# An antibody Fv against an actinomycete antibiotic biosynthesis monooxygenase

Target, an antibiotic biosynthesis monooxygenase from Actinomycetes, possibly a single domain: MLVLNRFLVPPDTQDDFREQAHAALAALAGCPGYLSGRLARALEDTAAWTLVTEWESVGAYRRALGNFDVKVHATPLLARSLDEPSAFETLAAAGPGEPVTETASDRAAESWR

Starting antibody Fv: VH: EVKLLESGPGLVQPSQTLSLTCTVSGFSLLSYGVSWVRQPPGKGLEWIAAILVNGIKFYNSALKSRLSINRDTSKSQVFLKMNSLQTEDTAIYFCTRDVEENVLDYWGPGTMVTVSS VL: DIQMTQSPPSLSASLGDKVTITCQASQDIKNDVAWYQQKPGKAPRQLIRYASQLQLGTPSRFSGSGSGRDFSFSISNVASEDIASYYCLQDYDFDTFGAGTKLEIK

Structure prediction before any mutation:
Amino acid sequence: MLVLNRFLVPPDTQDDFREQAHAALAALAGCPGYLSGRLARALEDTAAWTLVTEWESVGAYRRALGNFDVKVHATPLLARSLDEPSAFETLAAAGPGEPVTETASDRAAESWR
Amino acid sequence: EVKLLESGPGLVQPSQTLSLTCTVSGFSLLSYGVSWVRQPPGKGLEWIAAILVNGIKFYNSALKSRLSINRDTSKSQVFLKMNSLQTEDTAIYFCTRDVEENVLDYWGPGTMVTVSS
Amino acid sequence: DIQMTQSPPSLSASLGDKVTITCQASQDIKNDVAWYQQKPGKAPRQLIRYASQLQLGTPSRFSGSGSGRDFSFSISNVASEDIASYYCLQDYDFDTFGAGTKLEIK
Repeated sequence: MLVLNRFLVPPDTQDDFREQAHAALAALAGCPGYLSGRLARALEDTAAWTLVTEWESVGAYRRALGNFDVKVHATPLLARSLDEPSAFETLAAAGPGEPVTETASDRAAESWR
Repeated sequence: EVKLLESGPGLVQPSQTLSLTCTVSGFSLLSYGVSWVRQPPGKGLEWIAAILVNGIKFYNSALKSRLSINRDTSKSQVFLKMNSLQTEDTAIYFCTRDVEENVLDYWGPGTMVTVSS
Repeated sequence: DIQMTQSPPSLSASLGDKVTITCQASQDIKNDVAWYQQKPGKAPRQLIRYASQLQLGTPSRFSGSGSGRDFSFSISNVASEDIASYYCLQDYDFDTFGAGTKLEIK
């Protein structure tokens, strides 16, 4: 499962935002089922930022949102994200030089072929 | 004291839109999520939708095209809309507090919705 | 979607019996199973979280076990207040209830 939160961050508040985002990542990274996370800024628009995290399952992310450290340090930041879909099921992935690995959709139980 | 209370129209006609409100007290919607669960008369429980503390929304895949969940955190209210109602949507609709650790811990008493001509 | 196949759909037991209800998940869901009791005309009540952990106030005659795909819920020494429907719930990926098991006392 992939979570992608996008933000618009005014230039004069970016140092504070980055500090909050580091605390948010640290809290999320301490939760069971967390796989990875990244804070990034758009190359073409320095006010556009993204926080990307990866989780073992929807349930893992859902339970992480109930964690005390996440509620204190991450939830206020995540609440500032753009009002758009942020939770995505992972359908395929590939490591360096590796074949594409497909994952069956949990939303589709039947063969499409 | 944690409480949830469902309110809705009771009787609606097929093809209309259902609007339900869950009013909560004793906790903040910024601290806990809310799920909707329905139960047709004499049948089992069916989870419908959830809205989490960060505003992320999850929907039952079979119903997703007809559902919308929203909230007003300042009014302690969660809203469920279901369009294109059919008689099969007749059920008791519950809202429940969604907490960490595999738990729906507090439930409203439920509100009966009858879809009939 | 994750399917939860709950068995049996109904049980009839005598007071003092041990009864067992099962749920099978359509995929590995670790221990992300809860068990709910619903008495007639009432909202459900959670008895068990994480397949085997009793909620506060759940009598010790209730138990749960399992992991992966196969889960069991048992009532030892069945009492008249145990007349209810019982549901498993997975929350590994969204929420899916089992179809339920109605317990009746002879």

The site centers on the target's helical stretch from V58 to K71, flanked by strand and loop residues. At the start, target R62 forms salt bridges with heavy-chain D98 and light-chain D95, and target R63 with light-chain D32 and D91. CDR-H2 covers target V58, Y61, L65 and A87, while CDR-L3 runs along target S57 to G59.

Numbering is sequential along each chain, and residues without a heavy-chain or light-chain label belong to the target. All structures and outcomes here are computed predictions, untested by experiment.

## The contacts around R62, R63 and K71

For the first trial, consider heavy-chain Y32G + heavy-chain D98N + light-chain D32R, which tends to leave predicted binding about where it is. Heavy-chain position 32 loses a marginal contact with K71, and heavy-chain N98 gives up the salt bridge to R62. Light-chain R32 rests against R63, putting like charges where there was a salt bridge. The contacts do not explain why this costs so little, and the replacements may mask one another. The starting design stays.

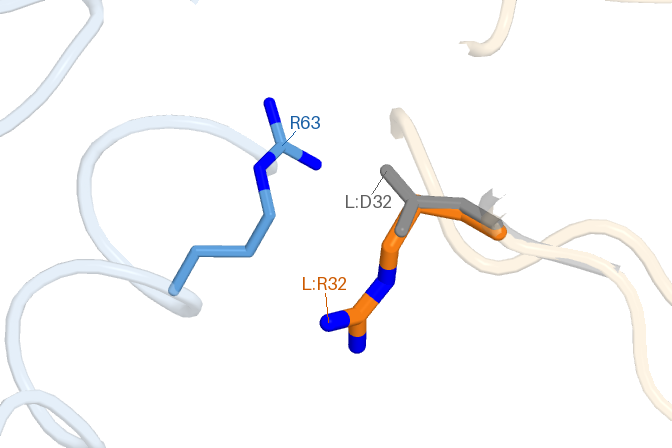
Light-chain D32R beside target R63, with the old binder laid onto the new pose; in the close-ups, old side chains are gray, new ones orange and target residues blue. Here and below, any dashes link polar atoms that lie close in one sampled model; the text follows the consensus of the predictions, so the two can differ.

Once heavy-chain E100D is introduced, the modelled interaction persists essentially unaltered. The glutamate lies against G66, whereas the shorter aspartate forms a salt bridge with K71. An exposed ion pair may barely repay the cost of shedding water, and the replacement is not kept.

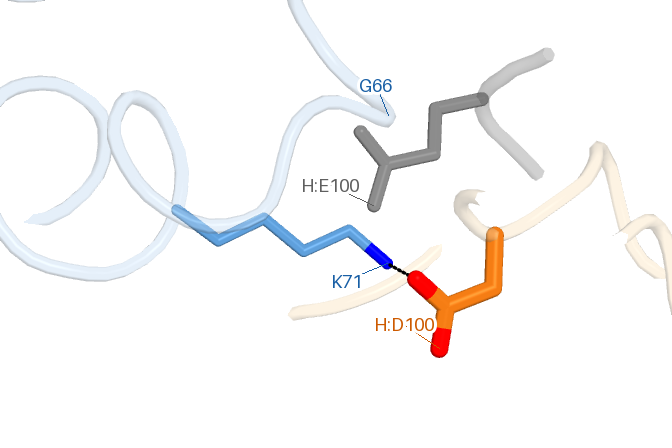
Heavy-chain E100D with target G66 and K71, the old binder laid onto the new pose.

A change is made in CDR-H3: heavy-chain N102W. The predicted outcome for binding is no real change. Asparagine and tryptophan both only graze R63, so the large ring seems to find no surface to bury. The starting design remains the best design so far.

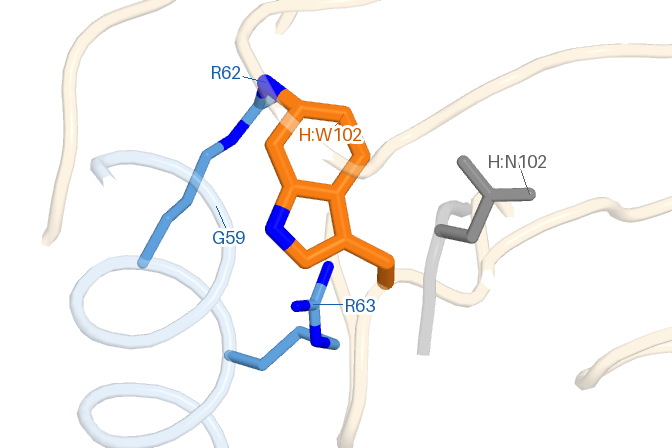
Heavy-chain N102W near target G59, R62 and R63.

Consider light-chain D32Y, which tends to improve predicted binding. The salt bridge to R63 gives way to a tyrosine lying against that arginine. Aromatic rings suit the flat guanidinium group and its aliphatic stem, and light-chain D91 still supplies a countercharge. CDR-H3 also resettles, with heavy-chain E100 moving from G66 to R62 and R63, and heavy-chain E101 reaching G66. This becomes the best design so far.

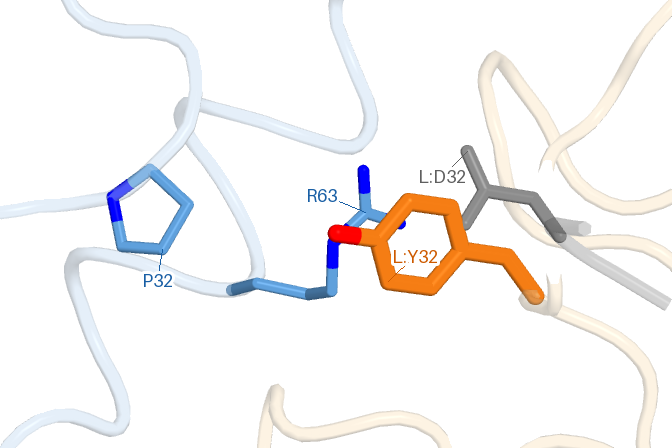
Light-chain D32Y with target P32 and R63.

## The CDR-H2 face and the light-chain loops

Once heavy-chain F58K is introduced, the predicted interaction weakens sharply. The phenylalanine covers a nonpolar patch formed by M1, V58 and A87, and with lysine there the complex can no longer be modelled reliably. A flexible, charged side chain is probably a poor cover for this patch. The phenylalanine stays.

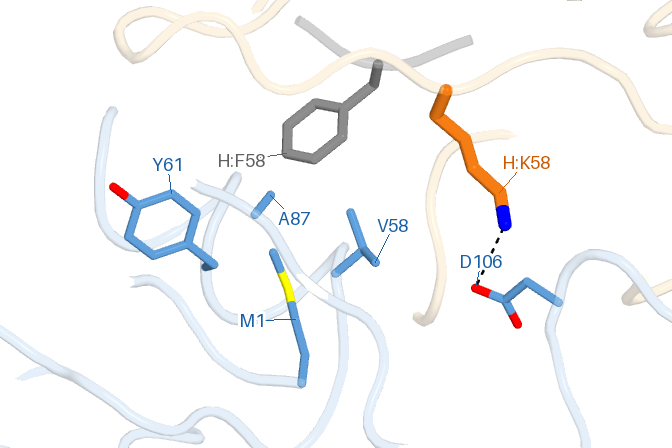
Heavy-chain F58K among target M1, V58, Y61, A87 and D106.

The next trial makes a combined change: heavy-chain L52F + heavy-chain L104V + light-chain K30T. The outcome for predicted binding is a steep decline, with no trustworthy arrangement of the complex. Beforehand, heavy-chain L52 nestles against R62 and L65, heavy-chain L104 just brushes R62, and light-chain K30 pairs with E56. Crowding by the new ring and loss of the salt bridge are both plausible causes, but neither is isolated. All three replacements are dropped.

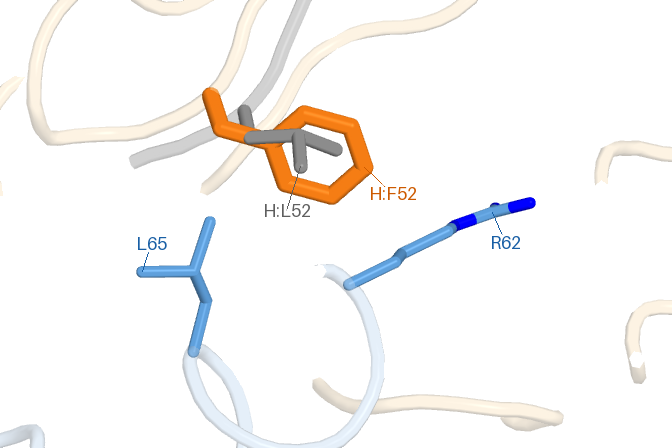
Heavy-chain L52F beside target R62 and L65.

Consider light-chain Y50N, which tends to leave modelled binding alone. In the best design so far this tyrosine only skims R63, and asparagine makes no lasting contact. The recently gained contacts of heavy-chain E100 and E101 also disappear, which suggests they are not the main benefit of light-chain D32Y. The tyrosine is retained.

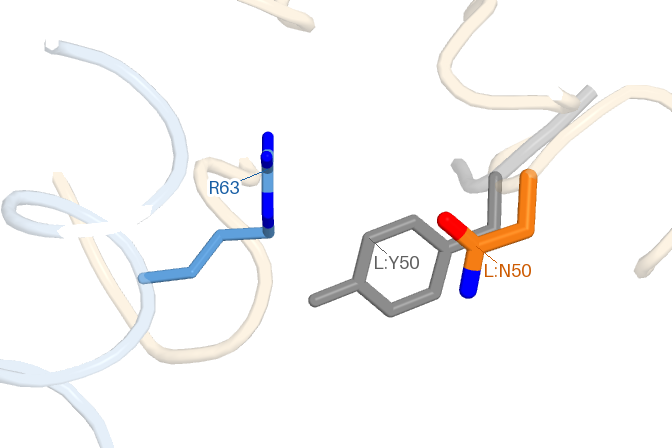
Light-chain Y50N near target R63.

Once light-chain D93W is introduced, the computed interaction weakens. The aspartate hydrogen-bonds to the backbone of V58, although it sits near the like-charged D106. Tryptophan spreads across M1, S57, V58, E89 and D106 and hydrogen-bonds to D106, but loses the backbone bond. A well-placed polar contact may be worth more here than broad coverage, and the aspartate stays.

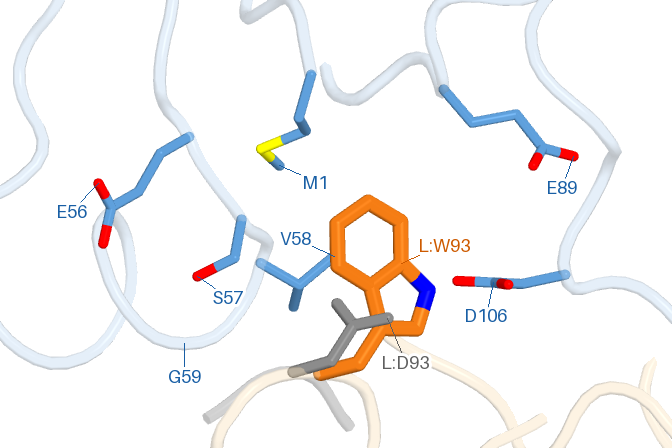
Light-chain D93W with target M1, E56 to G59, E89 and D106.

## The CDR-H3 tip and CDR-H1

A change is made at the tip of CDR-H3: heavy-chain E101F. The expected outcome for binding is a decline. The glutamate touches G66 and hydrogen-bonds to the backbone of N67, while phenylalanine holds no stable contact. Neighboring heavy-chain E100 also slips from R62 and R63 back to G66. The replacement is discarded.

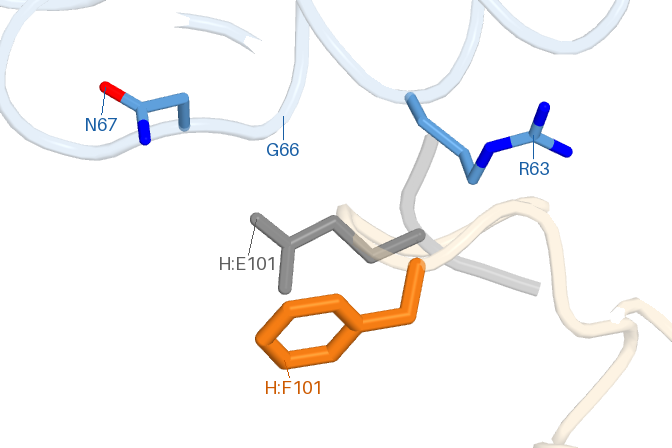
Heavy-chain E101F near target R63, G66 and N67.

Consider heavy-chain E101Y, which tends to worsen predicted binding too. Its hydroxyl does not restore the bond to N67, and the residue leaves G66 for a glancing contact with R63. Together, these trials suggest that this stretch of target backbone suits a flexible polar side chain better than a bulky ring. The glutamate stays.

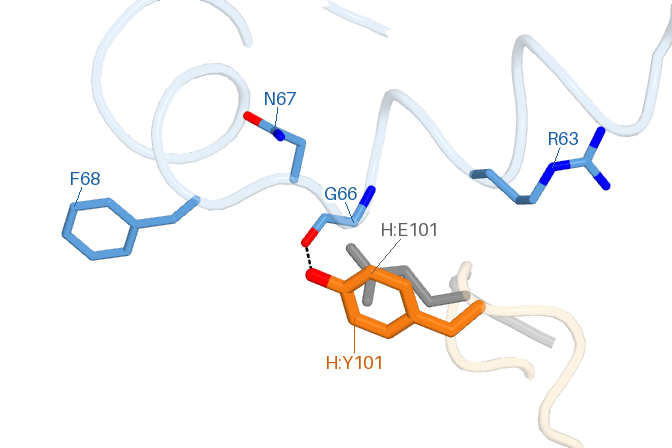
Heavy-chain E101Y near target R63, G66, N67 and F68.

Once heavy-chain S31K is introduced, the predicted interaction holds about steady. Both residues hydrogen-bond to K71 through their own backbone, so the side chain probably matters little. The bond from heavy-chain E101 to N67 lapses without evident cost, so its loss alone is unlikely to explain the previous two declines. The serine is retained.

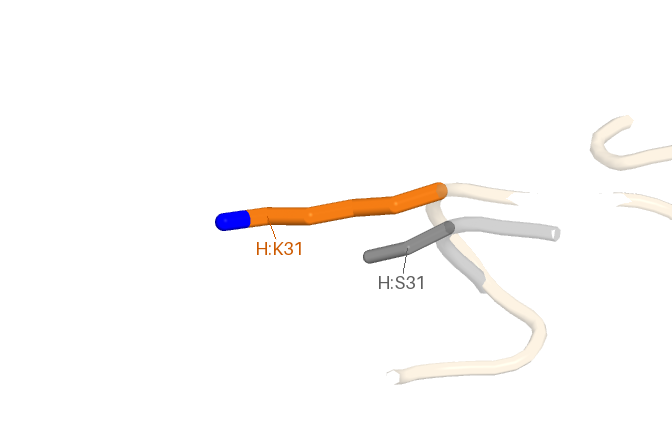
Heavy-chain S31K, with no target residue close enough to be drawn.

## CDR-L3 beside V58

A change is made in CDR-L3: light-chain D93M. The modelled outcome for binding is a decline. Methionine rests against D106 and removes the charge repulsion but, like tryptophan, forfeits the hydrogen bond to the V58 backbone. Heavy-chain F58 also loses touch with A87. The backbone bond is a loss common to both replacements and a likely reason to keep the aspartate, which stays.

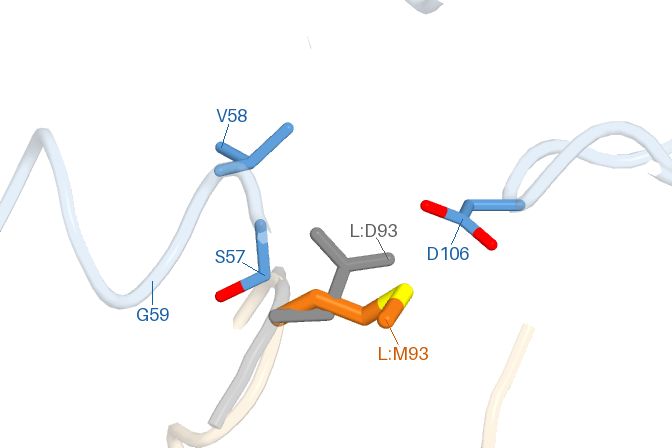
Light-chain D93M with target S57, V58, G59 and D106.

Consider light-chain F94L, which tends to improve predicted binding. Leucine keeps the nonpolar contact with V58, and neighboring light-chain D93 now rests against that valine too. The smaller side chain may let the loop sit closer, though the contacts change too little to be sure. The replacement joins light-chain D32Y in the best design so far.

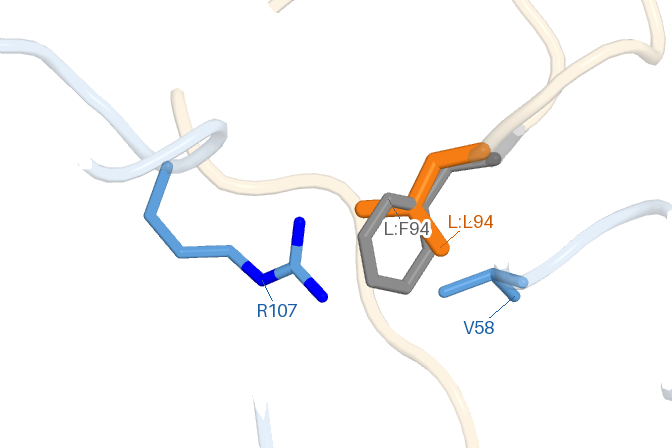
Light-chain F94L with target V58 and R107.

## The heavy-chain loops and the pairing at R62

Once heavy-chain L30T is introduced, the computed interaction persists much as before. Neither side chain has a sustained contact with the target in this setting. Elsewhere, heavy-chain S35 hydrogen-bonds to R62 and heavy-chain K64 meets R107, to no clear benefit. The leucine stays.

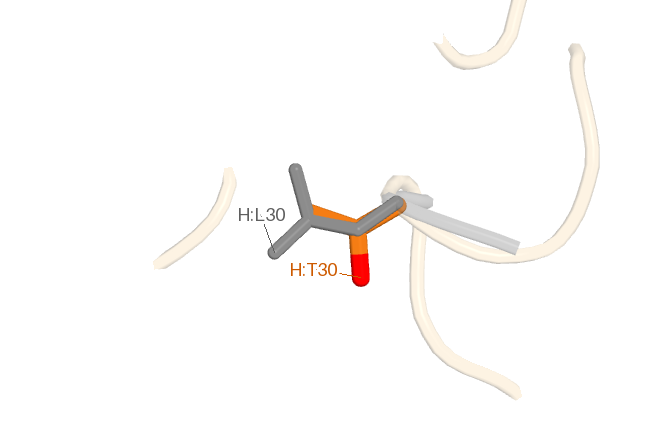
Heavy-chain L30T, with no target residue close enough to be drawn.

A combined change is made to the heavy chain: V53L + E100D + L104I. The predicted outcome for binding is an improvement. Heavy-chain position 53 shifts from T75 to L65, a natural nonpolar partner for leucine. Heavy-chain D100 keeps the G66 contact and adds a salt bridge to K71, while heavy-chain position 104 stays clear of the target. Heavy-chain E100D alone was neutral in the starting design, so the leucine is a reasonable suspect, but the credit cannot be assigned. All three are carried forward.

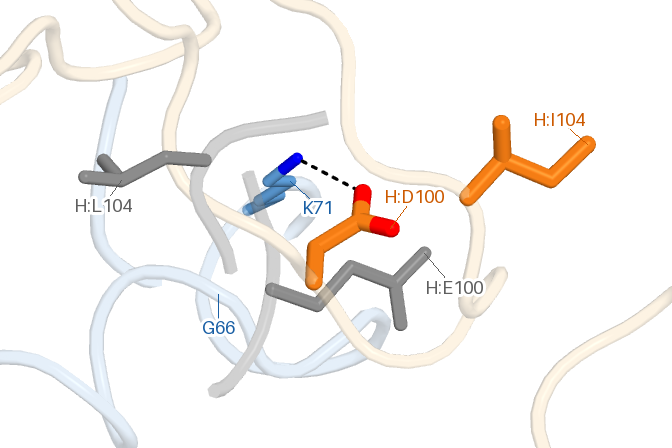
Heavy-chain E100D and L104I, with target G66 and K71.

Consider light-chain D95R, which tends to worsen predicted binding greatly. The aspartate forms a salt bridge with R62, and with arginine in its place no dependable complex emerges. The reversal probably sets a long, positive side chain against R62 in the middle of the interface. The aspartate is retained.

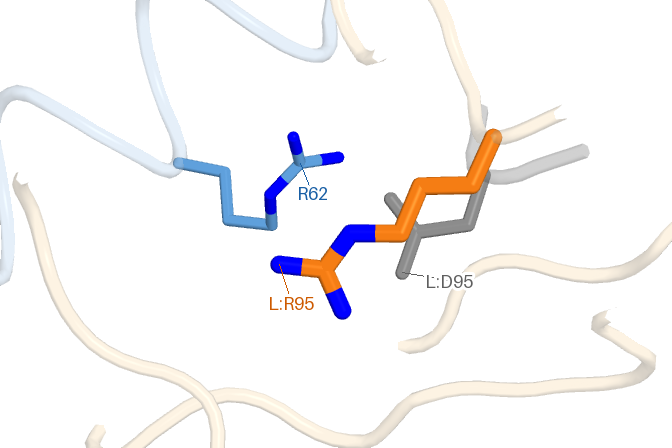
Light-chain D95R beside target R62.

Once heavy-chain N54D is introduced, the modelled interaction strengthens. Aspartate keeps the hydrogen bond to Y61, adds one to N5 and touches L78. A carboxylate is a strong acceptor, which may suit the hydroxyl and amide donors here. Nearby, heavy-chain L30 reaches A79, heavy-chain Y32 settles against K71 and heavy-chain L52 meets Y61, although heavy-chain I56 leaves Y61 and heavy-chain F58 leaves M1. The replacement is kept.

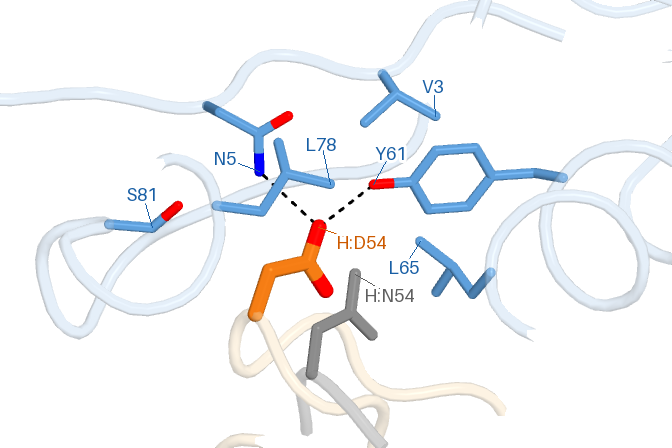
Heavy-chain N54D among target V3, N5, Y61, L65, L78 and S81.

## The whole interface

The best design overall carries heavy-chain V53L + N54D + E100D + L104I and light-chain D32Y + F94L. It is predicted to bind far better than the start, and its interface is modelled with confidence.

Final sequence: VH: EVKLLESGPGLVQPSQTLSLTCTVSGFSLLSYGVSWVRQPPGKGLEWIAAILLDGIKFYNSALKSRLSINRDTSKSQVFLKMNSLQTEDTAIYFCTRDVDENVIDYWGPGTMVTVSS VL: DIQMTQSPPSLSASLGDKVTITCQASQDIKNYVAWYQQKPGKAPRQLIRYASQLQLGTPSRFSGSGSGRDFSFSISNVASEDIASYYCLQDYDLDTFGAGTKLEIK

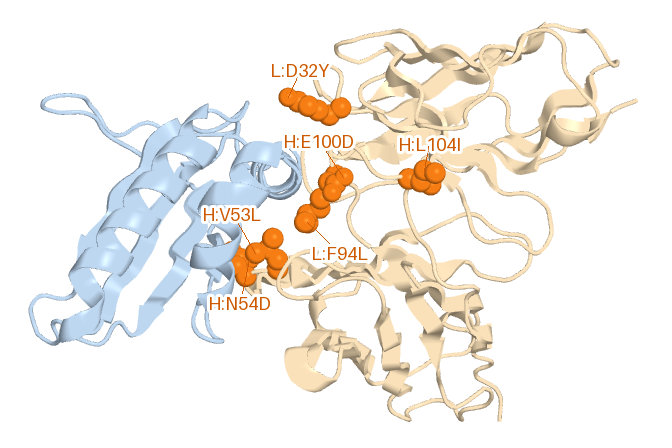
The final complex, with the target pale blue, the binder pale orange and the side chains that differ from the start as orange spheres.

The predictions favor different treatment for the target's two central arginines. R62 wants an acidic partner at light-chain 95; heavy-chain D98 also pairs with it, but was lost in a combined trial without clear cost. R63 favors a tyrosine at light-chain 32, with light-chain D91 supplying the charge.

Around them, the predictions favor nonpolar cover: phenylalanine at heavy-chain 58 and leucine at light-chain 94 over V58, and, less certainly, leucines at heavy-chain 52 and 53 against L65. Acidic side chains are favored for hydrogen bonding at heavy-chain 54 by N5 and Y61, light-chain 93 by the V58 backbone, and heavy-chain 101 by N67.

The replacements predicted to harm binding put positive charge at heavy-chain 58 or light-chain 95, aromatic rings at heavy-chain 101, or large nonpolar residues at light-chain 93. Heavy-chain L52 and light-chain K30 deserve caution until tested separately. Heavy-chain 30, 31 and 102 and light-chain 50 tolerate the replacements tried but show no predicted gain from them.